# Mutating a minibinder against ribosome-binding factor A

The starting design is a 68-residue helical minibinder set against ribosome-binding factor A from Spirochaetota. All structures and effects described here are predicted, and none has been measured.

Target: MDQKRLKRLEELLKEEIASLIASGEVRDPRVNTFVSVTRVEPSRDGSTAKVWVSCLSEEEGAAALAAQGLNSAAGFIQSQIGRRVRLRLTPVLRFLEDRGIREGFEMTEKIKEILKE

Starting binder: SKGERRMSKFLYDLSIKIENVGLVVRSEARRKGLSKEEARRLLRKMLKELAEYAEKELPKVIKKIKNQ

Here is the predicted structure of the unmutated complex.
């Protein structure tokens, strides 16, 4: 798959996954409608895709739990994407917690606890 | 500061969710053939729901800042 087609697949997956989450169609208690898709990375041949998620919540582990719930529903999500859009191959999805800014804050907090700042 | 980093995380997540609202509206408009006005109404509705949710979450952020 060329670079232009991969970028379009990335955008389409991001849109459709965000829509499925927001509509409440993912009926796992670890996934609420304020879970967000931050990044999608399809494989070169489009057979798989990594999907990073974040959560607008101060509950500890909310994004990690959301990723777990989305992974449990990954087959359902893949099936729904295949029904909504016509793709030659609908990718197998793997959901990951977005640990960017959050990971930085948590590492700083742990260091302070160890050092008793 | 610790409080600045915690507030920055909240604002980052909020900005990402705002972007996601746009993604949802684009998907719904395509799937349902929404008019420009229907898409705008959906966007307004979703942003209102997000604002209400963020207002509920902000006090929790402030509380954690005070407890650090």
């Amino acid at each position: 798959m060329d670079q232009k087609r991969l970028k379009r697949l990335e955008e389409l997956l991001k849109e459709e996954i965000a829509s499925l989450i927001a509509s409440g169609e993912v009926r796992d208690p670890r996934v609420n409608t304020f879970v967000s898709v931050t990044r999608v990375e399809p494989s070169r041949d489009g057979s798989t895709a990594k999907v990073w998620v974040s959560c607008l919540s101060e509950e500890e582990g909310a994004a990690a739990l959301a990723a777990q719930g989305l992974n449990s529903a990954a087959g359902f999500i893949q099936s729904q994407i295949g029904r909504r859009v016509r793709l030659r191959l609908t990718p197998v999805l793997r959901f990951l917690e977005d640990r960017g800014i959050r990971e930085g804050f948590e590492m700083t907090e742990k260091i302070k606890e160890i050092l008793k700042e | 500061s610790k409080g600045e980093r915690r507030m920055s995380k909240f604002l980052y997540d909020l900005s990402i969710k705002i972007e996601n609202v746009g993604l949802v509206v684009r998907s719904e408009a395509r799937r349902k053939g929404l008019s420009k006005e229907e898409a705008r109404r959906l966007l307004r509705k979703m942003l209102k729901e997000l604002a209400e949710y963020a207002e509920k979450e902000l006090p929790k952020v402030i509380k954690k800042i005070k407890n650090q």

Helix 1 makes most of the interface. Its early turns rest on target Ile101, Phe105 and Leu56, its middle crosses the target strand at Ser36 to Thr38, and its later turns follow the target helix bearing Glu15 and Glu16. Helix 2 covers target loop residues Phe34, Leu56 and Glu58.

Each step mutates the running best, initially this design, and only improvements are kept. Residues belong to the binder unless marked as the target's.

## Step 1: Arg5→Leu, Arg6→His, Asn20→Thr

Relative to the running best, this helix 1 variant is predicted to bind far worse. Leu5 still touches target Phe105, but His6 replaces a salt bridge to target Glu58 with a hydrogen bond. Thr20 loses asparagine's hydrogen bond to the target Val37 backbone, perhaps for lack of reach. No one mutation can be blamed.

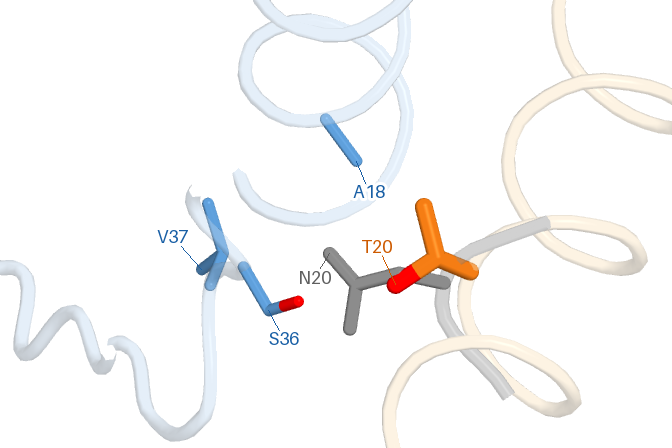
Asn20→Thr near target Ala18, Ser36 and Val37, with the old side chain gray, the new one orange and target residues blue. Throughout, dashed lines are the polar contacts of just the one model drawn; some don't hold up in repeat predictions, and the text doesn't count them.

## Step 2: Arg31→Glu

With Arg31→Glu, the binder is predicted to bind more weakly than the running best. Arg31, late in helix 1, lies near the like-charged target Arg84, while glutamate lies near target Glu16. One repulsion apparently replaces another, and a new salt bridge from Glu28 to target Arg84 does not rescue the design.

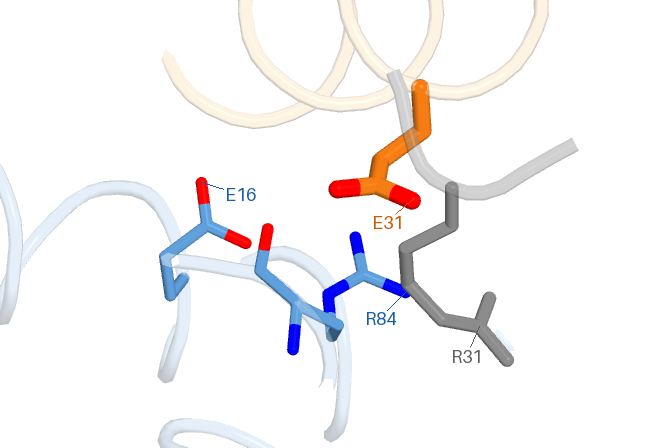
Arg31→Glu with target Glu16 and Arg84.

## Step 3: Tyr12→Glu, Glu19→Pro, Gln68→Arg

As a result of these mutations, predicted affinity falls sharply, and no reliable binding arrangement emerges. Tyr12 normally hydrogen-bonds to target Asp98, which glutamate could repel. Proline removes the charge that pairs with target Lys14 and may distort helix 1. The terminal Gln68 has no stable contact to lose.

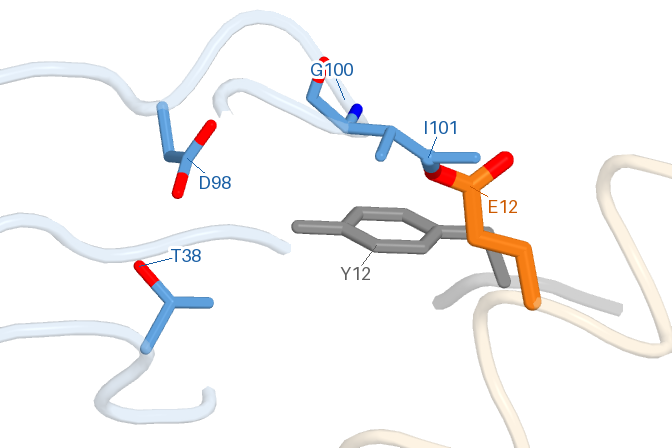
Tyr12→Glu with target Thr38, Asp98 and Ile101.

## Step 4: Asp13→Asn

Modelled binding holds about steady with Asp13→Asn. Both side chains rest against target Cys55 and Leu56, and the amide adds a hydrogen bond to the former's backbone. The negative charge seems dispensable, but the extra bond brings no clear gain, so Asp13 stays.

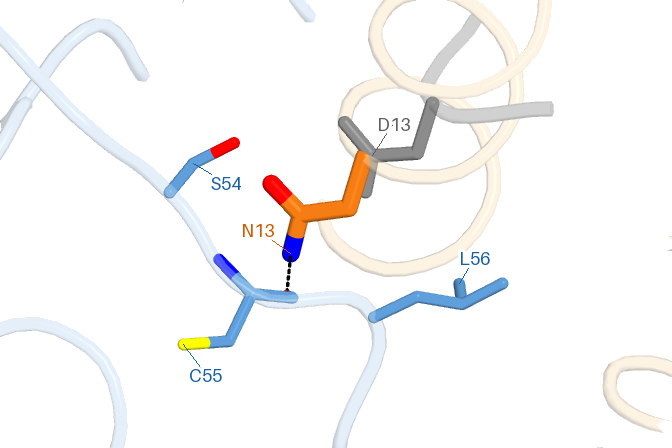
Asp13→Asn beside target Ser54, Cys55 and Leu56.

## Step 5: Leu23→Glu, Arg26→Lys, Lys66→Leu

Relative to the running best, this combination is expected to bind far worse. Glu23 gives up leucine's contact with target Ala18 and brings negative charge near target Glu15, while Lys26 loses arginine's salt bridge to that same glutamate. Both plausibly spoil the match to this acidic patch. Position 66, in helix 2, has no lasting contact either way.

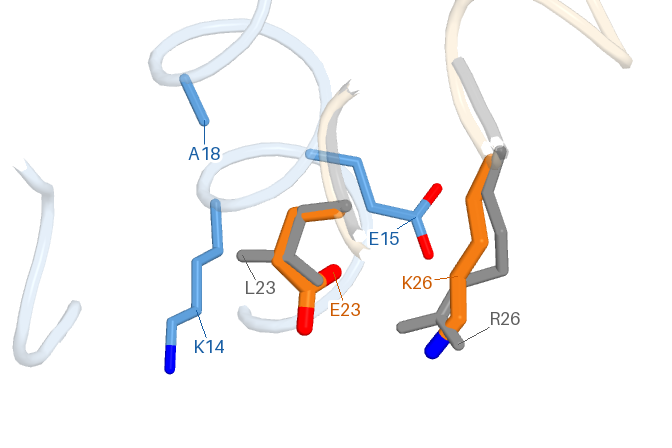
Leu23→Glu and Arg26→Lys with target Lys14, Glu15 and Ala18.

## Step 6: Arg30→His

The Arg30→His binder is expected to bind more weakly than the running best. Arginine forms salt bridges with target Glu15 and Glu16. Histidine, shorter and mostly neutral, holds neither, which likely explains the decline. Leu23 also loses touch with target Ala18.

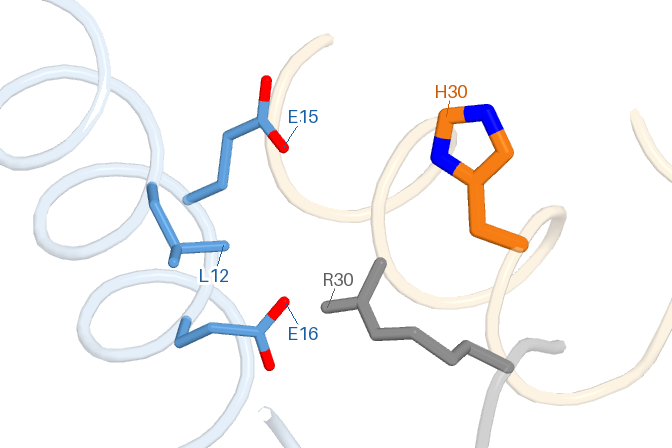
Arg30→His with target Leu12, Glu15 and Glu16.

## Step 7: Tyr12→Phe, Ile16→Leu, Asn20→Leu

These mutations greatly decrease computed affinity and leave the binder's placement uncertain. Phenylalanine lacks the hydroxyl for bonding to target Asp98, Leu20 lacks the amide for the target Val37 backbone, and Leu16 changes the shape facing target Thr38. Any of these could contribute.

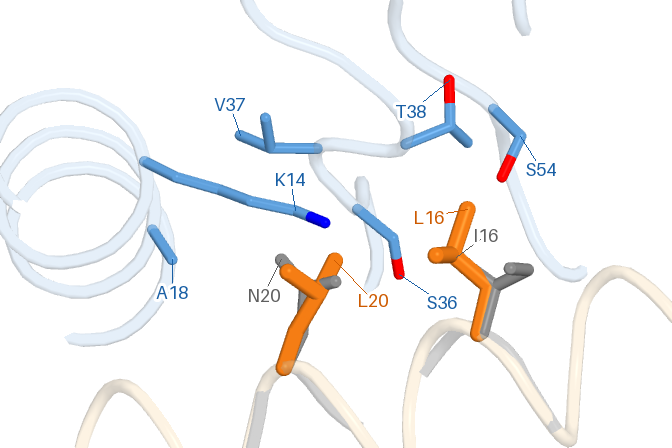
Asn20→Leu and Ile16→Leu, overlaid on the earlier pose, near target Ser36, Val37 and Thr38.

## Step 8: Arg5→Asn

Predicted binding stays about level with Arg5→Asn. Near the start of helix 1, arginine leans on target Phe105, whereas asparagine finds no regular partner. This peripheral contact appears to matter little, and Arg5 remains.

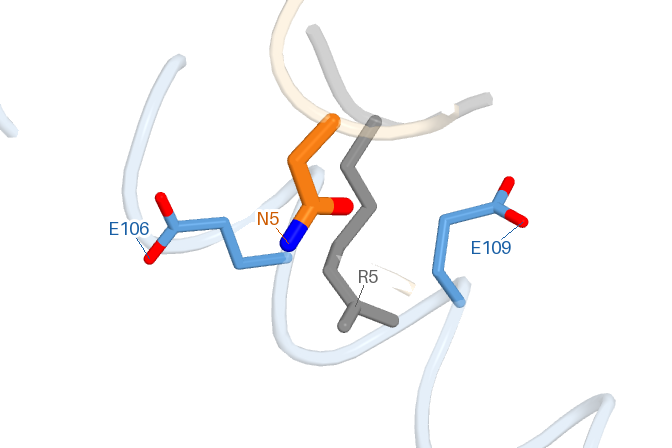
Arg5→Asn near target Glu106 and Glu109, with the old binder overlaid on the new pose.

## Step 9: Asn20→Trp

Relative to the running best, the Asn20→Trp variant is predicted to bind far worse, and the complex cannot be modelled with confidence. Asparagine fits against target Ser36 and Val37 and bonds to the strand's backbone. A bulky indole likely cannot reproduce that close polar fit.

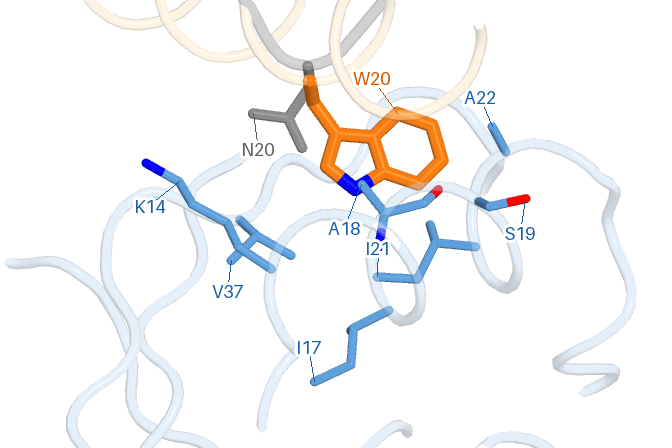
Asn20→Trp, overlaid on the earlier pose, among target Ile17, Ala18, Ile21 and Val37.

## Step 10: Ile16→Ala

With Ile16→Ala, the binder is predicted to bind more strongly than the running best. Isoleucine presses on target Thr38, while alanine only grazes target Ser36, Thr38 and Ser54. Lys17 gains a backbone hydrogen bond to target Ser36 and Tyr12 settles against target Asp98, though Lys9 leaves target Ile101. A small, helix-favoring residue may let its neighbors seat better. Ala16 is carried forward.

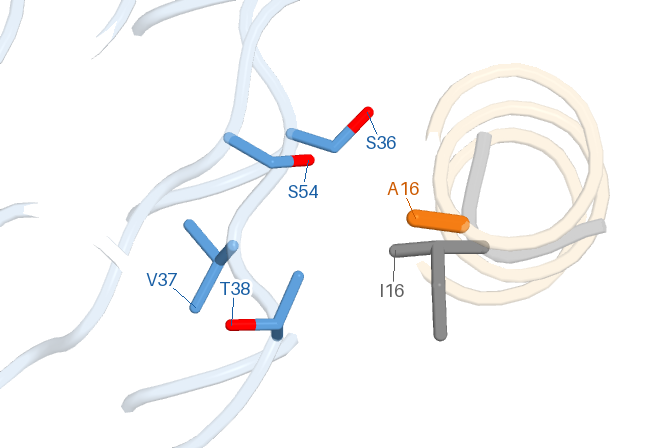
Ile16→Ala facing target Ser36, Thr38 and Ser54.

## Step 11: Asp13→Leu

As a result of Asp13→Leu, predicted affinity decreases. Leucine still meets target Cys55 and Leu56, but Leu14 loses target Leu56 and the new Lys17 backbone bond disappears. Since asparagine is tolerated, a compact polar residue seems to suit this site better.

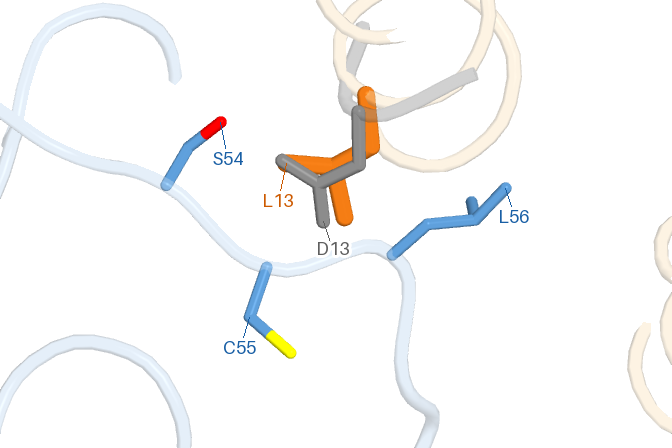
Asp13→Leu beside target Ser54, Cys55 and Leu56.

## Step 12: Met46→Gln

Computed binding is essentially unchanged by Met46→Gln. This helix 2 methionine only brushes target Ala22, so little seems lost when glutamine makes no stable contact. Met46 stays.

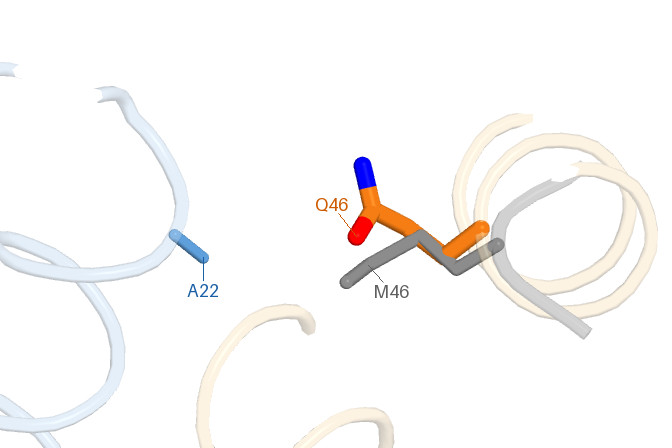
Met46→Gln near target Ala22.

## Step 13: Asn20→Tyr

Relative to the running best, the Asn20→Tyr variant is expected to bind far worse, with no dependable placement on the target. As with tryptophan, the ring presumably crowds the site and forfeits the bond to the target Val37 backbone.

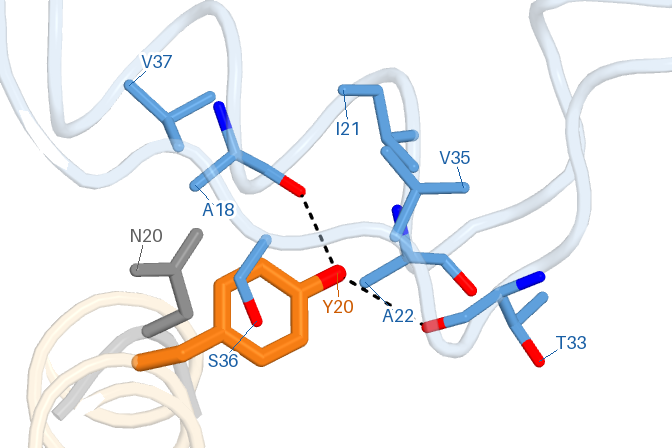
Asn20→Tyr with target Ala18, Ile21, Ser36 and Val37.

## Step 14: Tyr12→Lys, Asp13→Ile, Asn20→Lys

This triple mutant is expected to bind far more weakly than the running best, and its contacts cannot be assigned reliably. It removes the ring lying on target Asp98 and Ile101, puts a hydrophobic residue at position 13 and replaces the amide at the target strand. Earlier steps make the loss of Asn20 a suspect, but its share is not isolated here.

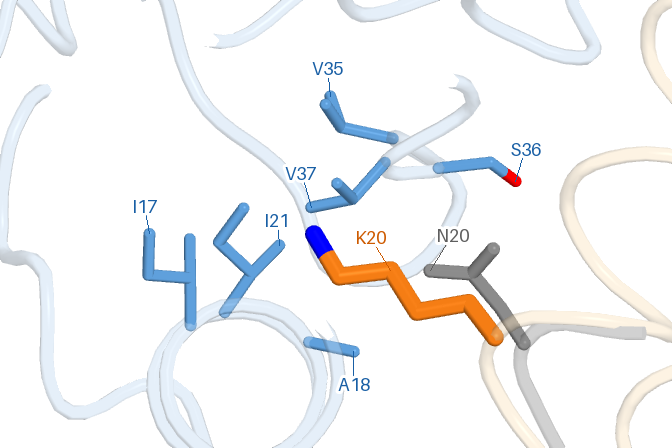
Asn20→Lys, overlaid on the earlier pose, near target Ala18, Ser36 and Val37.

## Step 15: Leu23→His

As a result of Leu23→His, modelled affinity drops. Histidine keeps target Lys14 and Glu15 but misses target Ala18, and Glu19 loses its salt bridge to target Lys14. Aliphatic leucine probably matches the carbon surfaces here better than a polar side chain does.

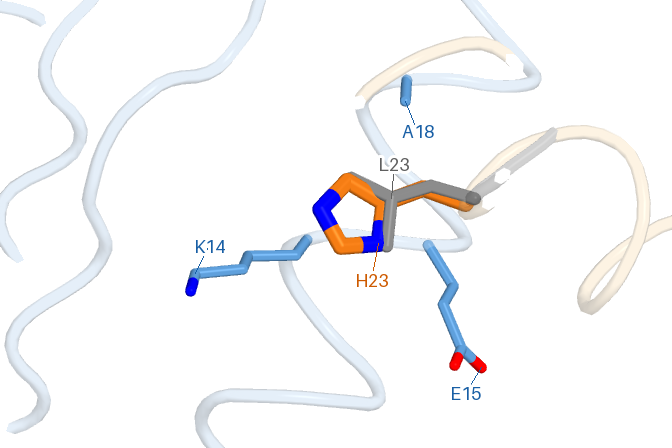
Leu23→His against target Lys14, Glu15 and Ala18.

## Step 16: Tyr12→Phe, Val24→Glu, Arg26→Gln

Predicted binding deteriorates severely with these mutations, and no trustworthy complex results. Phe12 and Gln26 lack the groups that hydrogen-bond to target Asp98 and form a salt bridge with target Glu15, respectively. Glu24 may bury a charge where valine nestles against target Ala18, Ser19 and Ala22. Their separate costs are unknown.

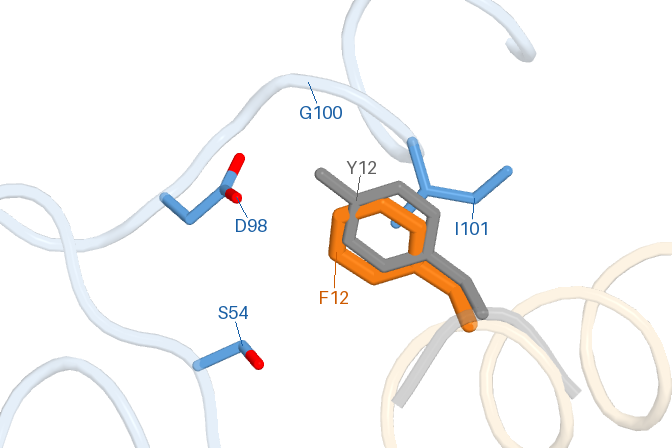
Tyr12→Phe, overlaid on the earlier pose, with target Asp98, Gly100 and Ile101.

## Step 17: Tyr53→His

Relative to the running best, the Tyr53→His variant is predicted to bind better. On helix 2, either ring lies against target Phe34 and Leu56 and hydrogen-bonds to the latter's backbone, so the contacts do not explain the gain. His53 is carried forward with Ala16.

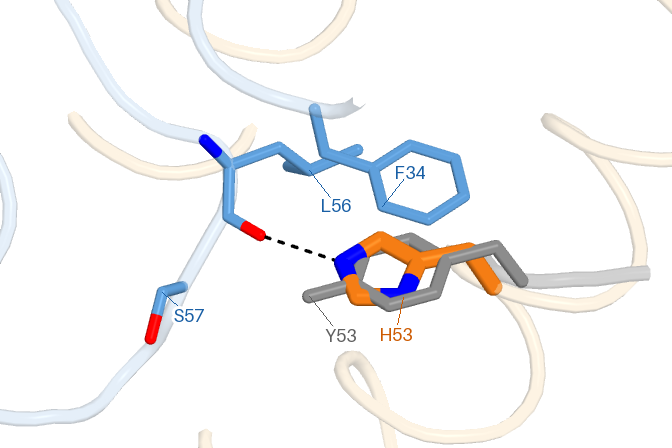
Tyr53→His with target Phe34, Leu56 and Ser57.

## Step 18: Lys17→Ala, Glu55→Lys, Glu57→Val

With these mutations, the binder is predicted to bind more strongly than the running best. Ala17 only skims target Ser36, giving up lysine's hydrogen bonds and its contact with target Phe34. On helix 2, position 55 has no steady partner before or after. Val57 keeps target Ser57 and trades a hydrogen bond to the target Glu58 backbone for packing against that residue.

Lys60 gains a salt bridge to target Glu58 as Arg6 loses its own. Lys9 regains target Ile101, while Glu19 no longer pairs with target Lys14. Less negative charge near the acidic target loop may help, but the credit belongs to the set, and all three are kept.

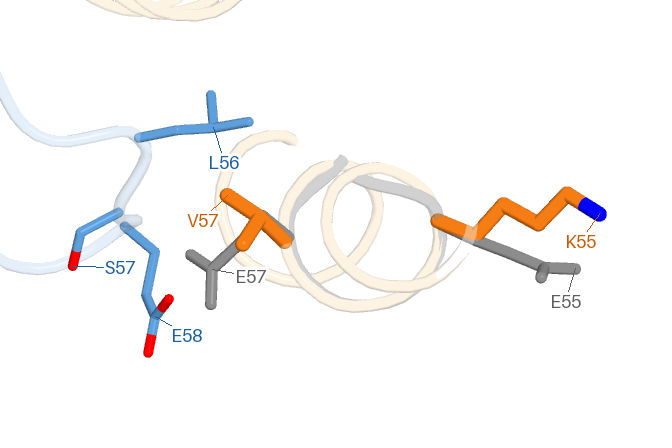
Glu57→Val and Glu55→Lys with target Leu56, Ser57 and Glu58.

## The resulting design

The overall best carries Ile16→Ala, Lys17→Ala, Tyr53→His, Glu55→Lys and Glu57→Val. It is predicted to bind far better than the start, with a confidently modelled interface.

Final binder: SKGERRMSKFLYDLSAAIENVGLVVRSEARRKGLSKEEARRLLRKMLKELAEHAKKVLPKVIKKIKNQ

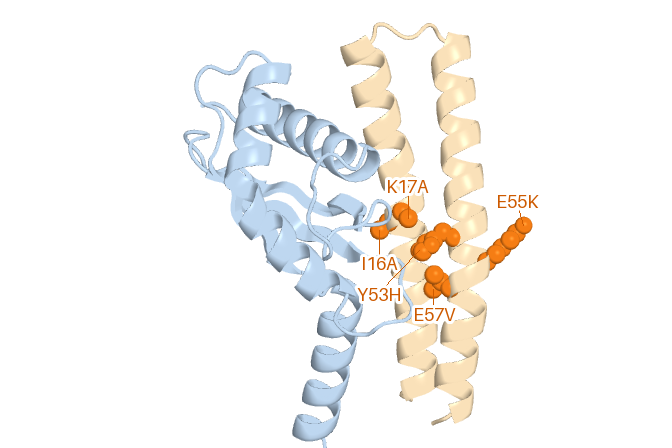
The final complex, with the target pale blue, the binder pale orange and the mutated side chains as orange spheres.

## What this target wants

The predictions favor a close fit between helix 1 and the target strand, with Asn20 bonding to the target Val37 backbone, small alanine at 16 and a compact polar residue at 13. Along the target helix, they favor aliphatic Leu23 and the long, positive Arg30 facing target Glu15 and Glu16. Tyr12, Val24 and Arg26 also look worth keeping, though they are changed only in combinations.

On helix 2, the predictions prefer histidine at 53 against target Phe34 and Leu56, and Lys55 and Val57 together with Ala17 on helix 1. Positions 5 and 46 appear tolerant. The changes to avoid, by these predictions, are bulky rings at 20, leucine at 13, polar residues at 23, histidine at 30 and added negative charge near target Glu15 and Glu16.